The target was an alcohol dehydrogenase GroES-like domain-containing protein from Mycolicibacterium.

Target sequence: MSEVKPTLPAQLCAGDRIHLAPLTRYALTETTREQRVAACEGPVEVIGHDRDGSRIVLRTAVFDVAVPSTVEVGRVIG

Starting minibinder sequence: MLSKEEIEKIVEKAKNAFESGDTEKGLEHLDKAYMELLKLVIYEADKEFAVLLRKIAELYENFIKNSYHRQQAEHLKELAREIENQ

Structure prediction before any mutation:
């Protein structure tokens, strides 16, 4: 269906779509079962990002994560 | 939602694709299996899923060289360990 391009979190922009499920271990708050299922069902929209030291806080439509700045995120193209 | 057995079939398709040199098809299948298995683990952390999680991780490690998919393999192994230790 679509292509995944590994992308550093600081390079993600509002409107980009990502695979969020692999990043669940970086969640800023405890996730609900509904949120974790939603993260697995398809690409999730990025709302924006902010740098927090060595981590990038990605705000998303489902739940927010603080990803190490060197960890690549699966950006979905298509 | 796919069953464990349906996911196992997808993993076998991924393995066959990788072994035939079709890395793109292999990744397509393996990424699908990965996401479907994560959904099952959310509902039930059965020890049988740890075996499948580790199998998927091994396929990523054996056939894929980039850091993104190696991170996925490490994630899968962490989940398997958590299930095994419950």
């Amino acid at each position: 269906m679509s292509e995944v391009k590994p992308t550093l979190p600081a390079q993600l922009c509002a409107g980009d779509r990502i695979h969020l499920a692999p990043l669940t271990r970086y969640a800023l708050t405890e996730t609900t079962r509904e949120q974790r299922v939603a993260a697995c069902e398809g690409p999730v929209e990025v709302i924006g990002h902010d740098r927090d030291g060595s981590r990038i806080v990605l705000r998303t439509a489902v739940f927010d994560v603080a990803v190490p700045s060197t960890v690549e995120v699966g950006r979905v193209i298509g | 939602m796919l069953s464990k057995e349906e996911i196992e079939k997808i993993v076998e398709k991924a393995k066959n694709a990788f072994e035939s040199g079709d890395t793109e098809k292999g990744l397509e299948h393996l990424d699908k299996a990965y996401m479907e298995l994560l959904k099952l683990v959310i509902y039930e952390a059965d020890k049988e899923f740890a075996v499948l999680l580790r199998k998927i991780a091994e396929l990523y490690e054996n056939f894929i060289k980039n850091s993104y998919h190696r991170q996925q393999a490490e994630h899968l192994k962490e989940l398997a360990r958590e299930i095994e230790n419950q």

All structures and binding outcomes here were computed, and none was checked by experiment.

## Candidate 1: E24->S

Binder E24, in helix 2, made no steady contact with the target. Changing it to serine was predicted to be harmless. S24 made no steady contact either, which probably explained the indifference, although binder Y68 lost a backbone hydrogen bond to target E72. The starting design remained the best design so far.

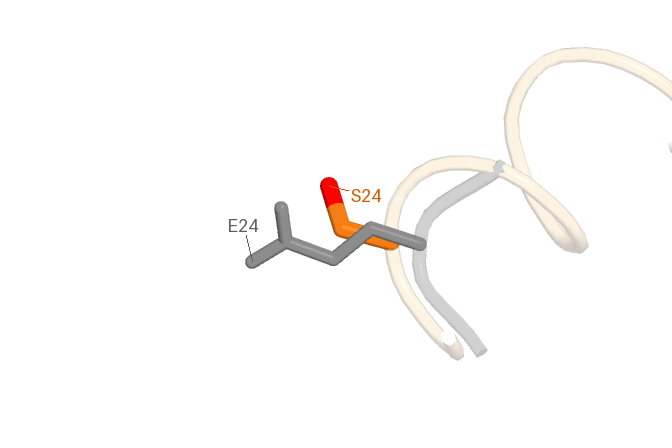
E24->S, with no target residue near enough to draw; close-ups show the old side chain in gray, the new one in orange and target residues in blue. Each close-up shows one of several predicted models, with close polar atoms joined by dashes; the discussion ignores those that don't recur across predictions.

## Candidate 2: K39->E, Y43->F, H75->I

In binder helix 2, K39 rested against target C40, and Y43 against target R33 and V37. H75, in helix 4, only grazed target A21 and P22. With all three changed, predicted binding was far weaker, and the candidate was dropped. No reliable placement on the target emerged. E39 might have been repelled by nearby target E41, but the three effects could not be separated.

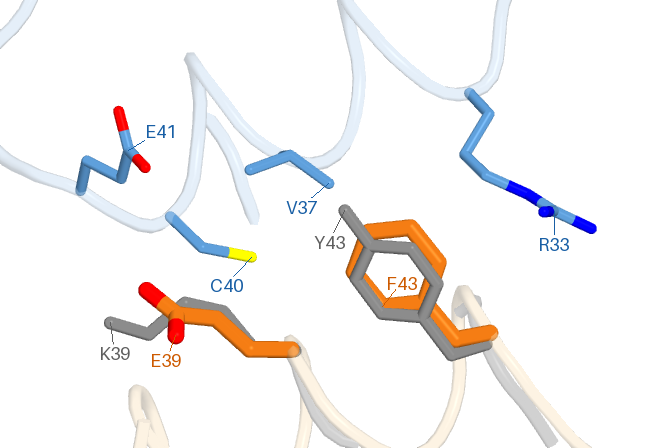
Y43->F and K39->E, overlaid on the earlier pose beside target R33, V37, C40 and E41.

## Candidate 3: I42->M, Y43->F, Q71->F

Binder I42 packed against R33, R36 and V37 of a target helix, next to binder Y43. Q71, in helix 4, touched target V71 and hydrogen-bonded to the backbone of target E72. This candidate was much less likely to bind, by the model, and was set aside. Its position on the target was uncertain. Phenylalanine could not reproduce a glutamine side-chain hydrogen bond, though either other change might have mattered as much.

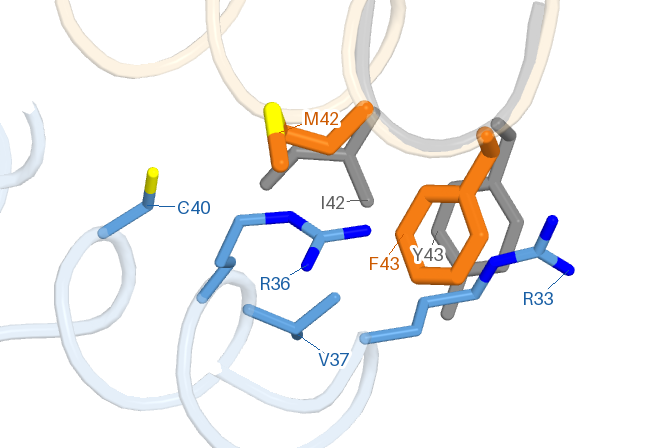
I42->M and Y43->F, overlaid on the earlier pose beside target R33, R36, V37 and C40.

## Candidate 4: D31->I

D31, in binder helix 2, had no steady partner on the target. With isoleucine there, the modelled interaction got much stronger, and this became the best design so far.

I31 only brushed target V4 and H19, but other contacts shifted. Binder M35 traded target H19 for C40, binder K39 reached target E41, and binder Q71 lost target V71. Burying a carboxylate without a partner is costly, so a nonpolar residue may have let the helix settle more closely.

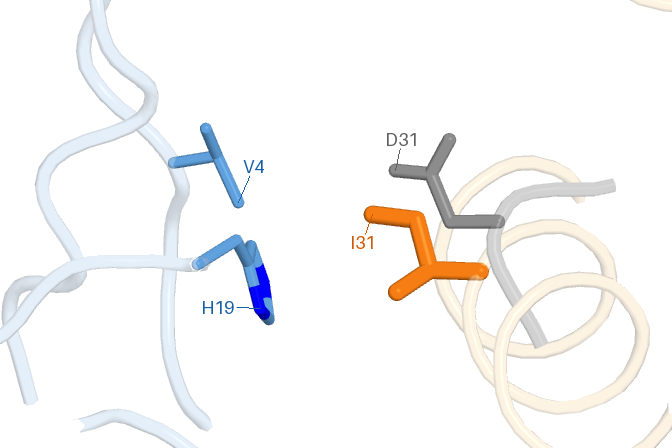
D31->I near target V4 and H19.

## Candidate 5: E28->F

One helical turn earlier, binder E28 made glancing contact with target M1. Phenylalanine was predicted to strengthen binding and was carried forward alongside I31. F28 packed against target M1, as binder K25 now did too, while binder E24 came near the like charge of target E3. An aromatic ring probably suited the nonpolar methionine side chain better than a carboxylate had.

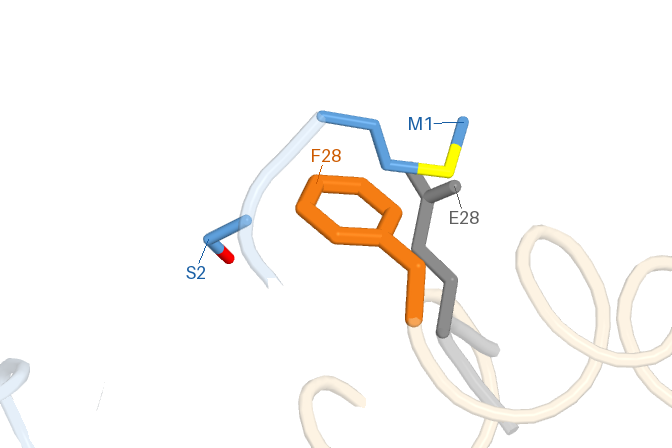
E28->F beside target M1 and S2.

## Candidate 6: I42->A, K65->D, H75->Q

Binder I42 lay against target R33, R36 and V37, the loop residue K65 had no steady contact, and H75 lightly touched target P22 and R25. Together the changes were predicted to be harmful, and none was kept.

A42 had only a backbone hydrogen bond to target R33, D65 remained unengaged, and Q75 skimmed target P22 and V71. Binder L38 and Q71 gained contacts, while K25 and I31 lost their packing. Shrinking I42 was a plausible cause, but it was not tested alone.

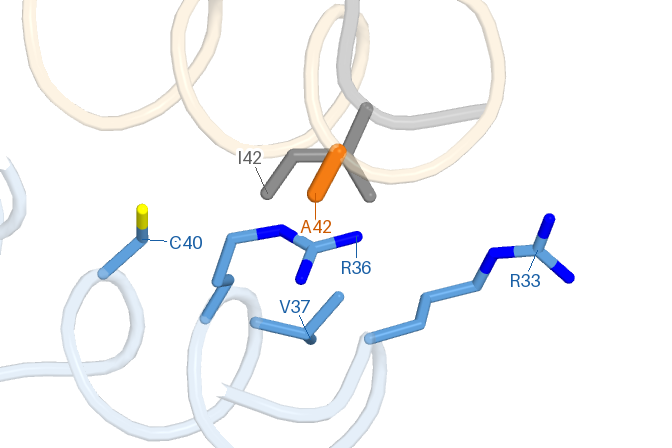
I42->A facing target R33, R36, V37 and C40.

## Candidate 7: K25->E, Y43->K, S67->D

Binder K25 leaned on target M1, Y43 covered target R33 and V37, and S67, at the start of helix 4, just reached target E72. The modelled interaction got far weaker, so the changes were discarded. The model found no dependable pose. Repulsion could have contributed, since K43 would sit near target R33 and D67 near target E72.

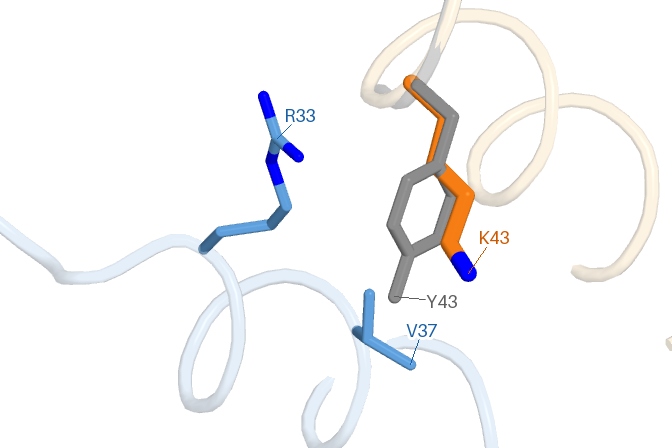
Y43->K, overlaid on the earlier pose beside target R33 and V37.

## Candidate 8: Q72->R

Binder Q72, in helix 4, made only faint contact with target P22. Arginine was predicted to weaken binding sharply and was not adopted. The binder no longer docked convincingly. So light an original contact did not explain this, though a longer, charged side chain may have been hard to accommodate.

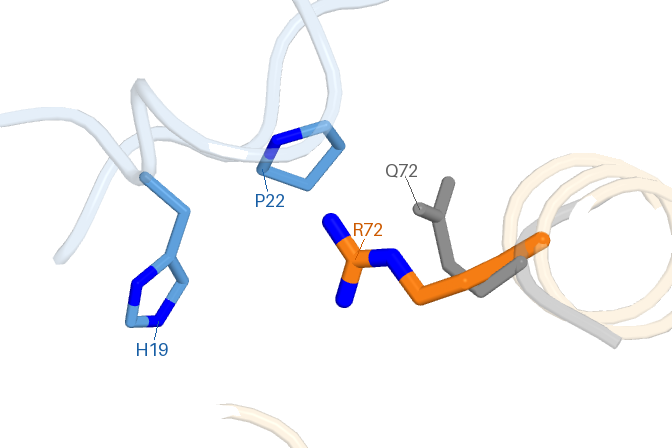
Q72->R, overlaid on the earlier pose near target H19 and P22.

## Candidate 9: K39->R, Y43->R, Y68->F

Binder K39 now packed against target V37, C40 and E41 and formed a salt bridge with E41. Y43 touched target R33 and V37. Y68, in helix 4, lay across target P6, E72, V73 and G74, hydrogen-bonding to the G74 backbone.

Predicted binding was much weaker, and the best design so far stood. No pose could be trusted. F68 lacked tyrosine's hydroxyl and R43 put a positive charge near target R33, but neither could be singled out.

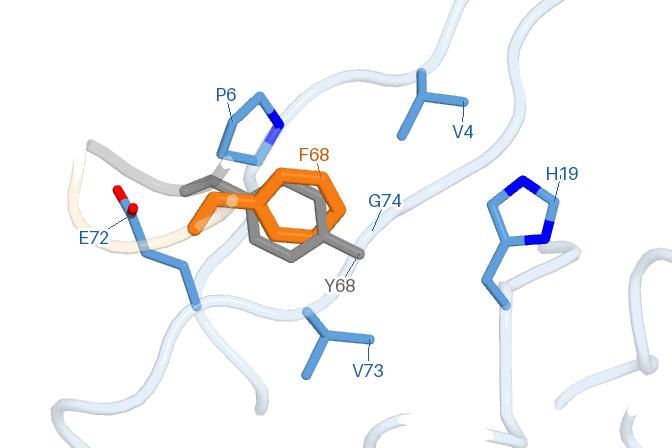
Y68->F among target V4, P6, H19, E72, V73 and G74.

## Candidate 10: Y43->E

Binder Y43, which packed against target R33 and V37, was next changed alone. Predicted binding stayed about the same, and the tyrosine was retained. E43 formed a salt bridge with target R33, which perhaps offset the lost packing. The aromatic ring was apparently dispensable here.

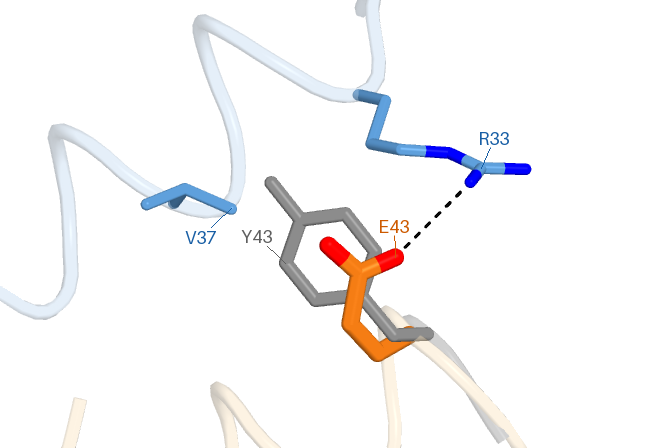
Y43->E beside target R33 and V37.

## Candidate 11: Y68->E

Binder Y68 spanned target P6 and the strand around V73, with its hydrogen bond to the G74 backbone. Glutamate left the candidate far less likely to bind, by the model, and was rejected. No well-defined complex resulted. A carboxylate probably fitted poorly on this largely nonpolar patch, especially beside target E72.

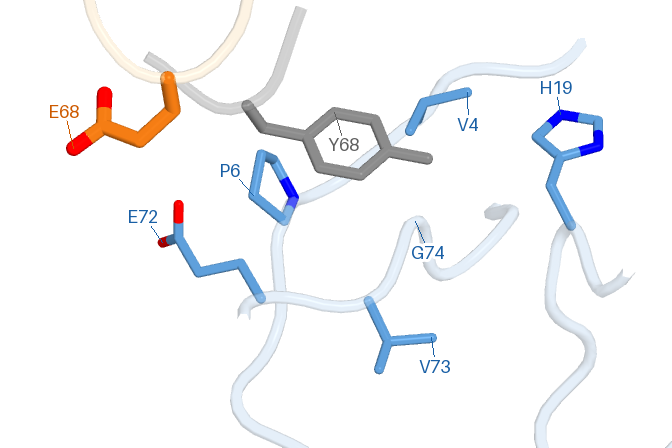
Y68->E, overlaid on the earlier pose among target V4, P6, H19, E72, V73 and G74.

## Candidate 12: Y68->L

The same binder tyrosine, with its contacts to target P6, E72, V73 and G74, was replaced by leucine. The change was predicted to be very harmful, so Y68 stayed. L68 still packed against target P6, V73 and G74 but lost E72 and the hydrogen bond. Nonpolar character alone seemed insufficient: the site probably needed tyrosine's broad ring, its hydroxyl or both.

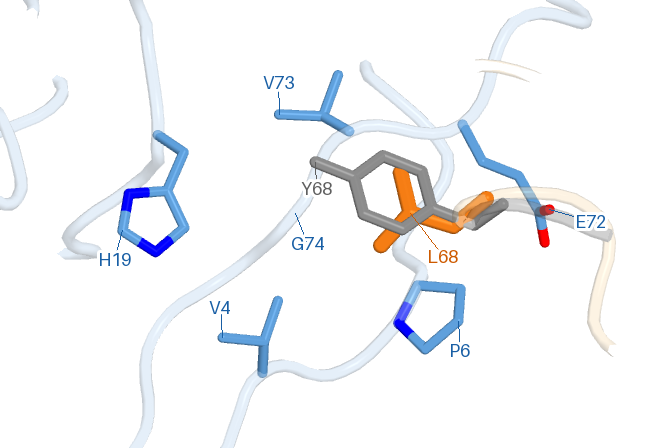
Y68->L among target V4, P6, H19, E72, V73 and G74.

## Candidate 13: N66->L

Binder N66, in the loop before helix 4, grazed target P6. With leucine in its place the modelled interaction got much weaker, and the change was abandoned. L66 made no steady contact, binder Y68 lost its hydrogen bond to target G74, and binder M35 lost target A21. Asparagine often stabilizes turns and helix starts, so N66 may have helped position Y68.

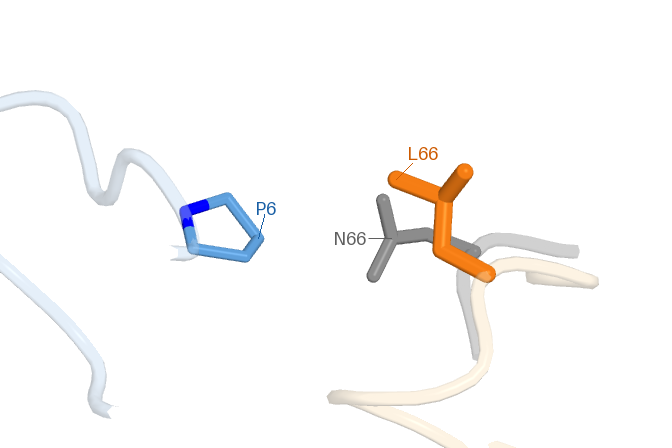
N66->L near target P6.

## Candidate 14: M35->Q

Binder M35, in helix 2, nestled against target A21 and C40. Glutamine was predicted to weaken binding greatly and was not kept. The model could not place the binder with confidence. Because the two side chains are similar in length, the likely problem was a polar amide on a nonpolar surface.

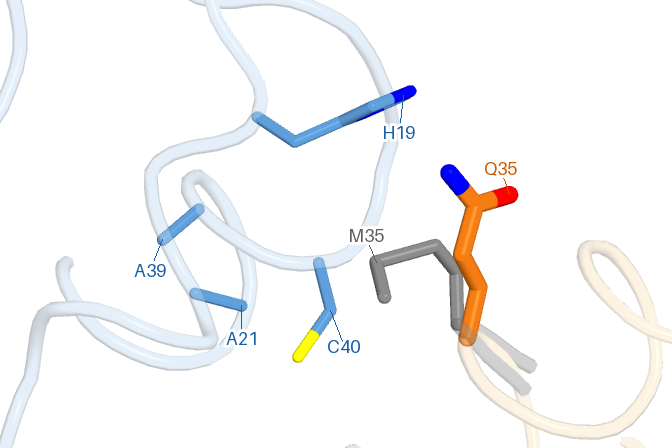
M35->Q near target H19, A21, A39 and C40.

## Candidate 15: M35->Q, Y43->S, Q72->A

Binder M35 contacted target A21 and C40, Y43 contacted target R33 and V37, and Q72 brushed target P22. Predicted binding was far weaker for this combination, which was also dropped. The pose was again unresolved. M35->Q had done as much alone, so little could be learned about the other two changes.

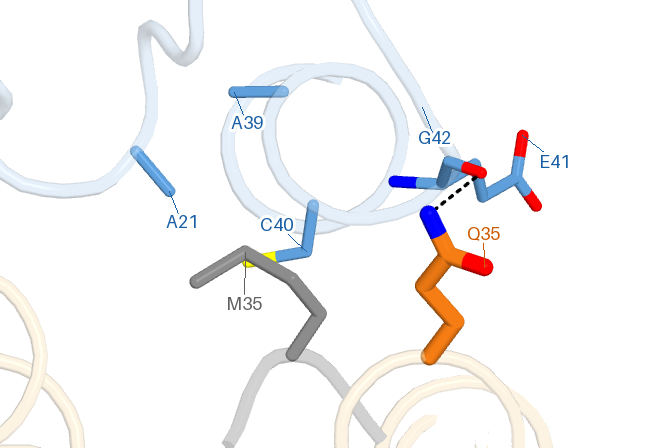
M35->Q near target A21, A39, C40, E41 and G42.

## Candidate 16: E24->S, M35->F, Y43->E

Binder E24 now touched target M1 and sat near the negative charge of target E3. M35 packed against target A21 and C40, and Y43 against target R33 and V37. The trio was predicted to be helpful, and it became the best design so far.

F35 spread across target H19, A21, P22 and C40, and binder Q72 settled onto target P22. S24 and E43 only skimmed target M1 and R33, respectively. Broader nonpolar packing and relief of charge repulsion were both plausible contributors, but no single change could be credited.

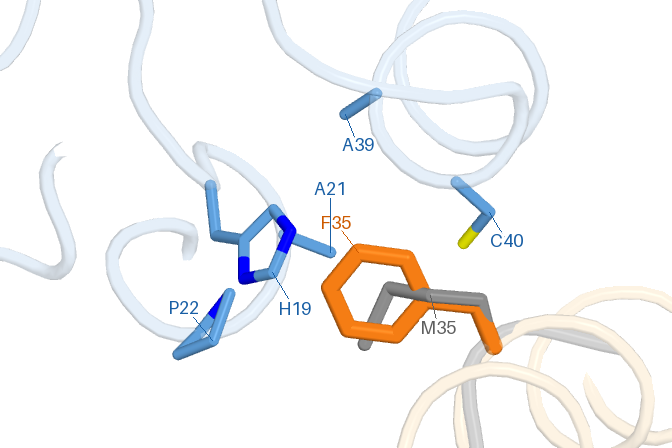
M35->F among target H19, A21, P22, A39 and C40.

## Candidate 17: E43->Y

Binder E43, only lightly in touch with target R33, was returned to tyrosine. The modelled interaction was essentially unchanged, and E43 stayed. Y43 regained its packing against target R33 and V37, suggesting again that either residue served about equally well.

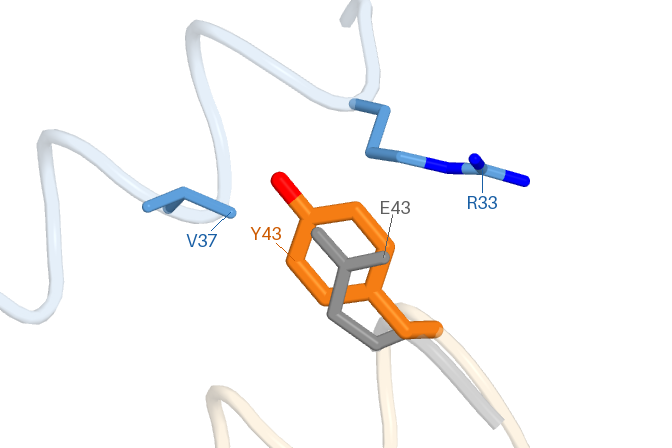
E43->Y beside target R33 and V37.

## Candidate 18: F35->M

Binder F35, which covered target H19, A21, P22 and C40, was returned to methionine. The reversal was predicted to be harmless but brought no gain, so F35 remained. M35 held target A21, P22 and C40 without H19, and binder Q72 lost its packing on target P22. Either large nonpolar residue seemed adequate, and the gain in candidate 16 could not be assigned to phenylalanine alone.

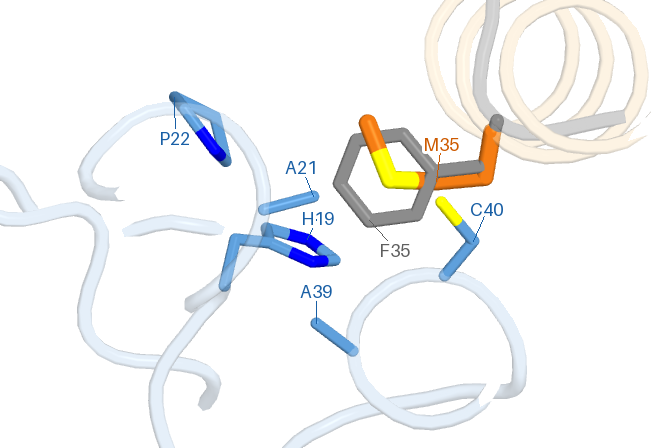
F35->M among target H19, A21, P22, A39 and C40.

## What the predictions favored

The best design overall was candidate 16, carrying E24->S, E28->F, D31->I, M35->F and Y43->E. Its predicted binding was far stronger than that of the starting design, and its interface was modelled with confidence.

Final sequence: MLSKEEIEKIVEKAKNAFESGDTSKGLFHLIKAYFELLKLVIEEADKEFAVLLRKIAELYENFIKNSYHRQQAEHLKELAREIENQ

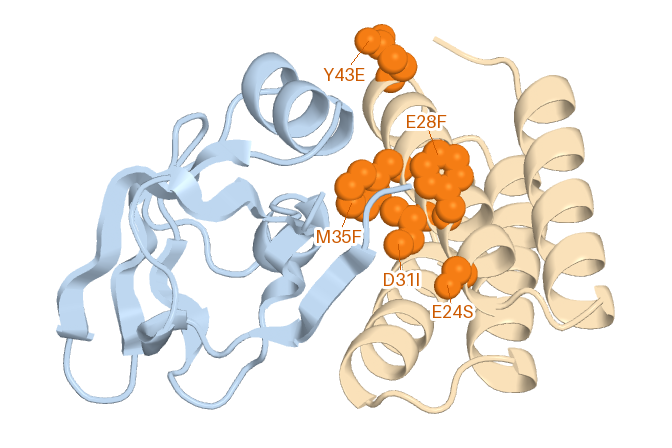
The final complex, with the target in pale blue, the binder in pale orange and side chains that differ from the start as orange spheres.

The predictions favored a nonpolar face along binder helix 2: phenylalanine at 28 against target M1, isoleucine at 31 by target H19, and methionine or phenylalanine at 35 over target A21, P22 and C40. Binder L38 and I42 continued this face along the target helix, and K39 paired with target E41, although these three were never tested singly. Binder position 43, beside target R33, accepted tyrosine or glutamate.

On binder helix 4, the model favored tyrosine at 68, packed between target V4, P6 and E72 to G74 and hydrogen-bonded to the G74 backbone, with binder N66 preserved just before it. Binder Q72 rested on target P22, while H75 and E78 met target R25 through a hydrogen bond and a salt bridge.

The predictions argued against acidic residues at binder positions 28 and 31, glutamine at 35, leucine at 66, glutamate or leucine at 68, and arginine at 72.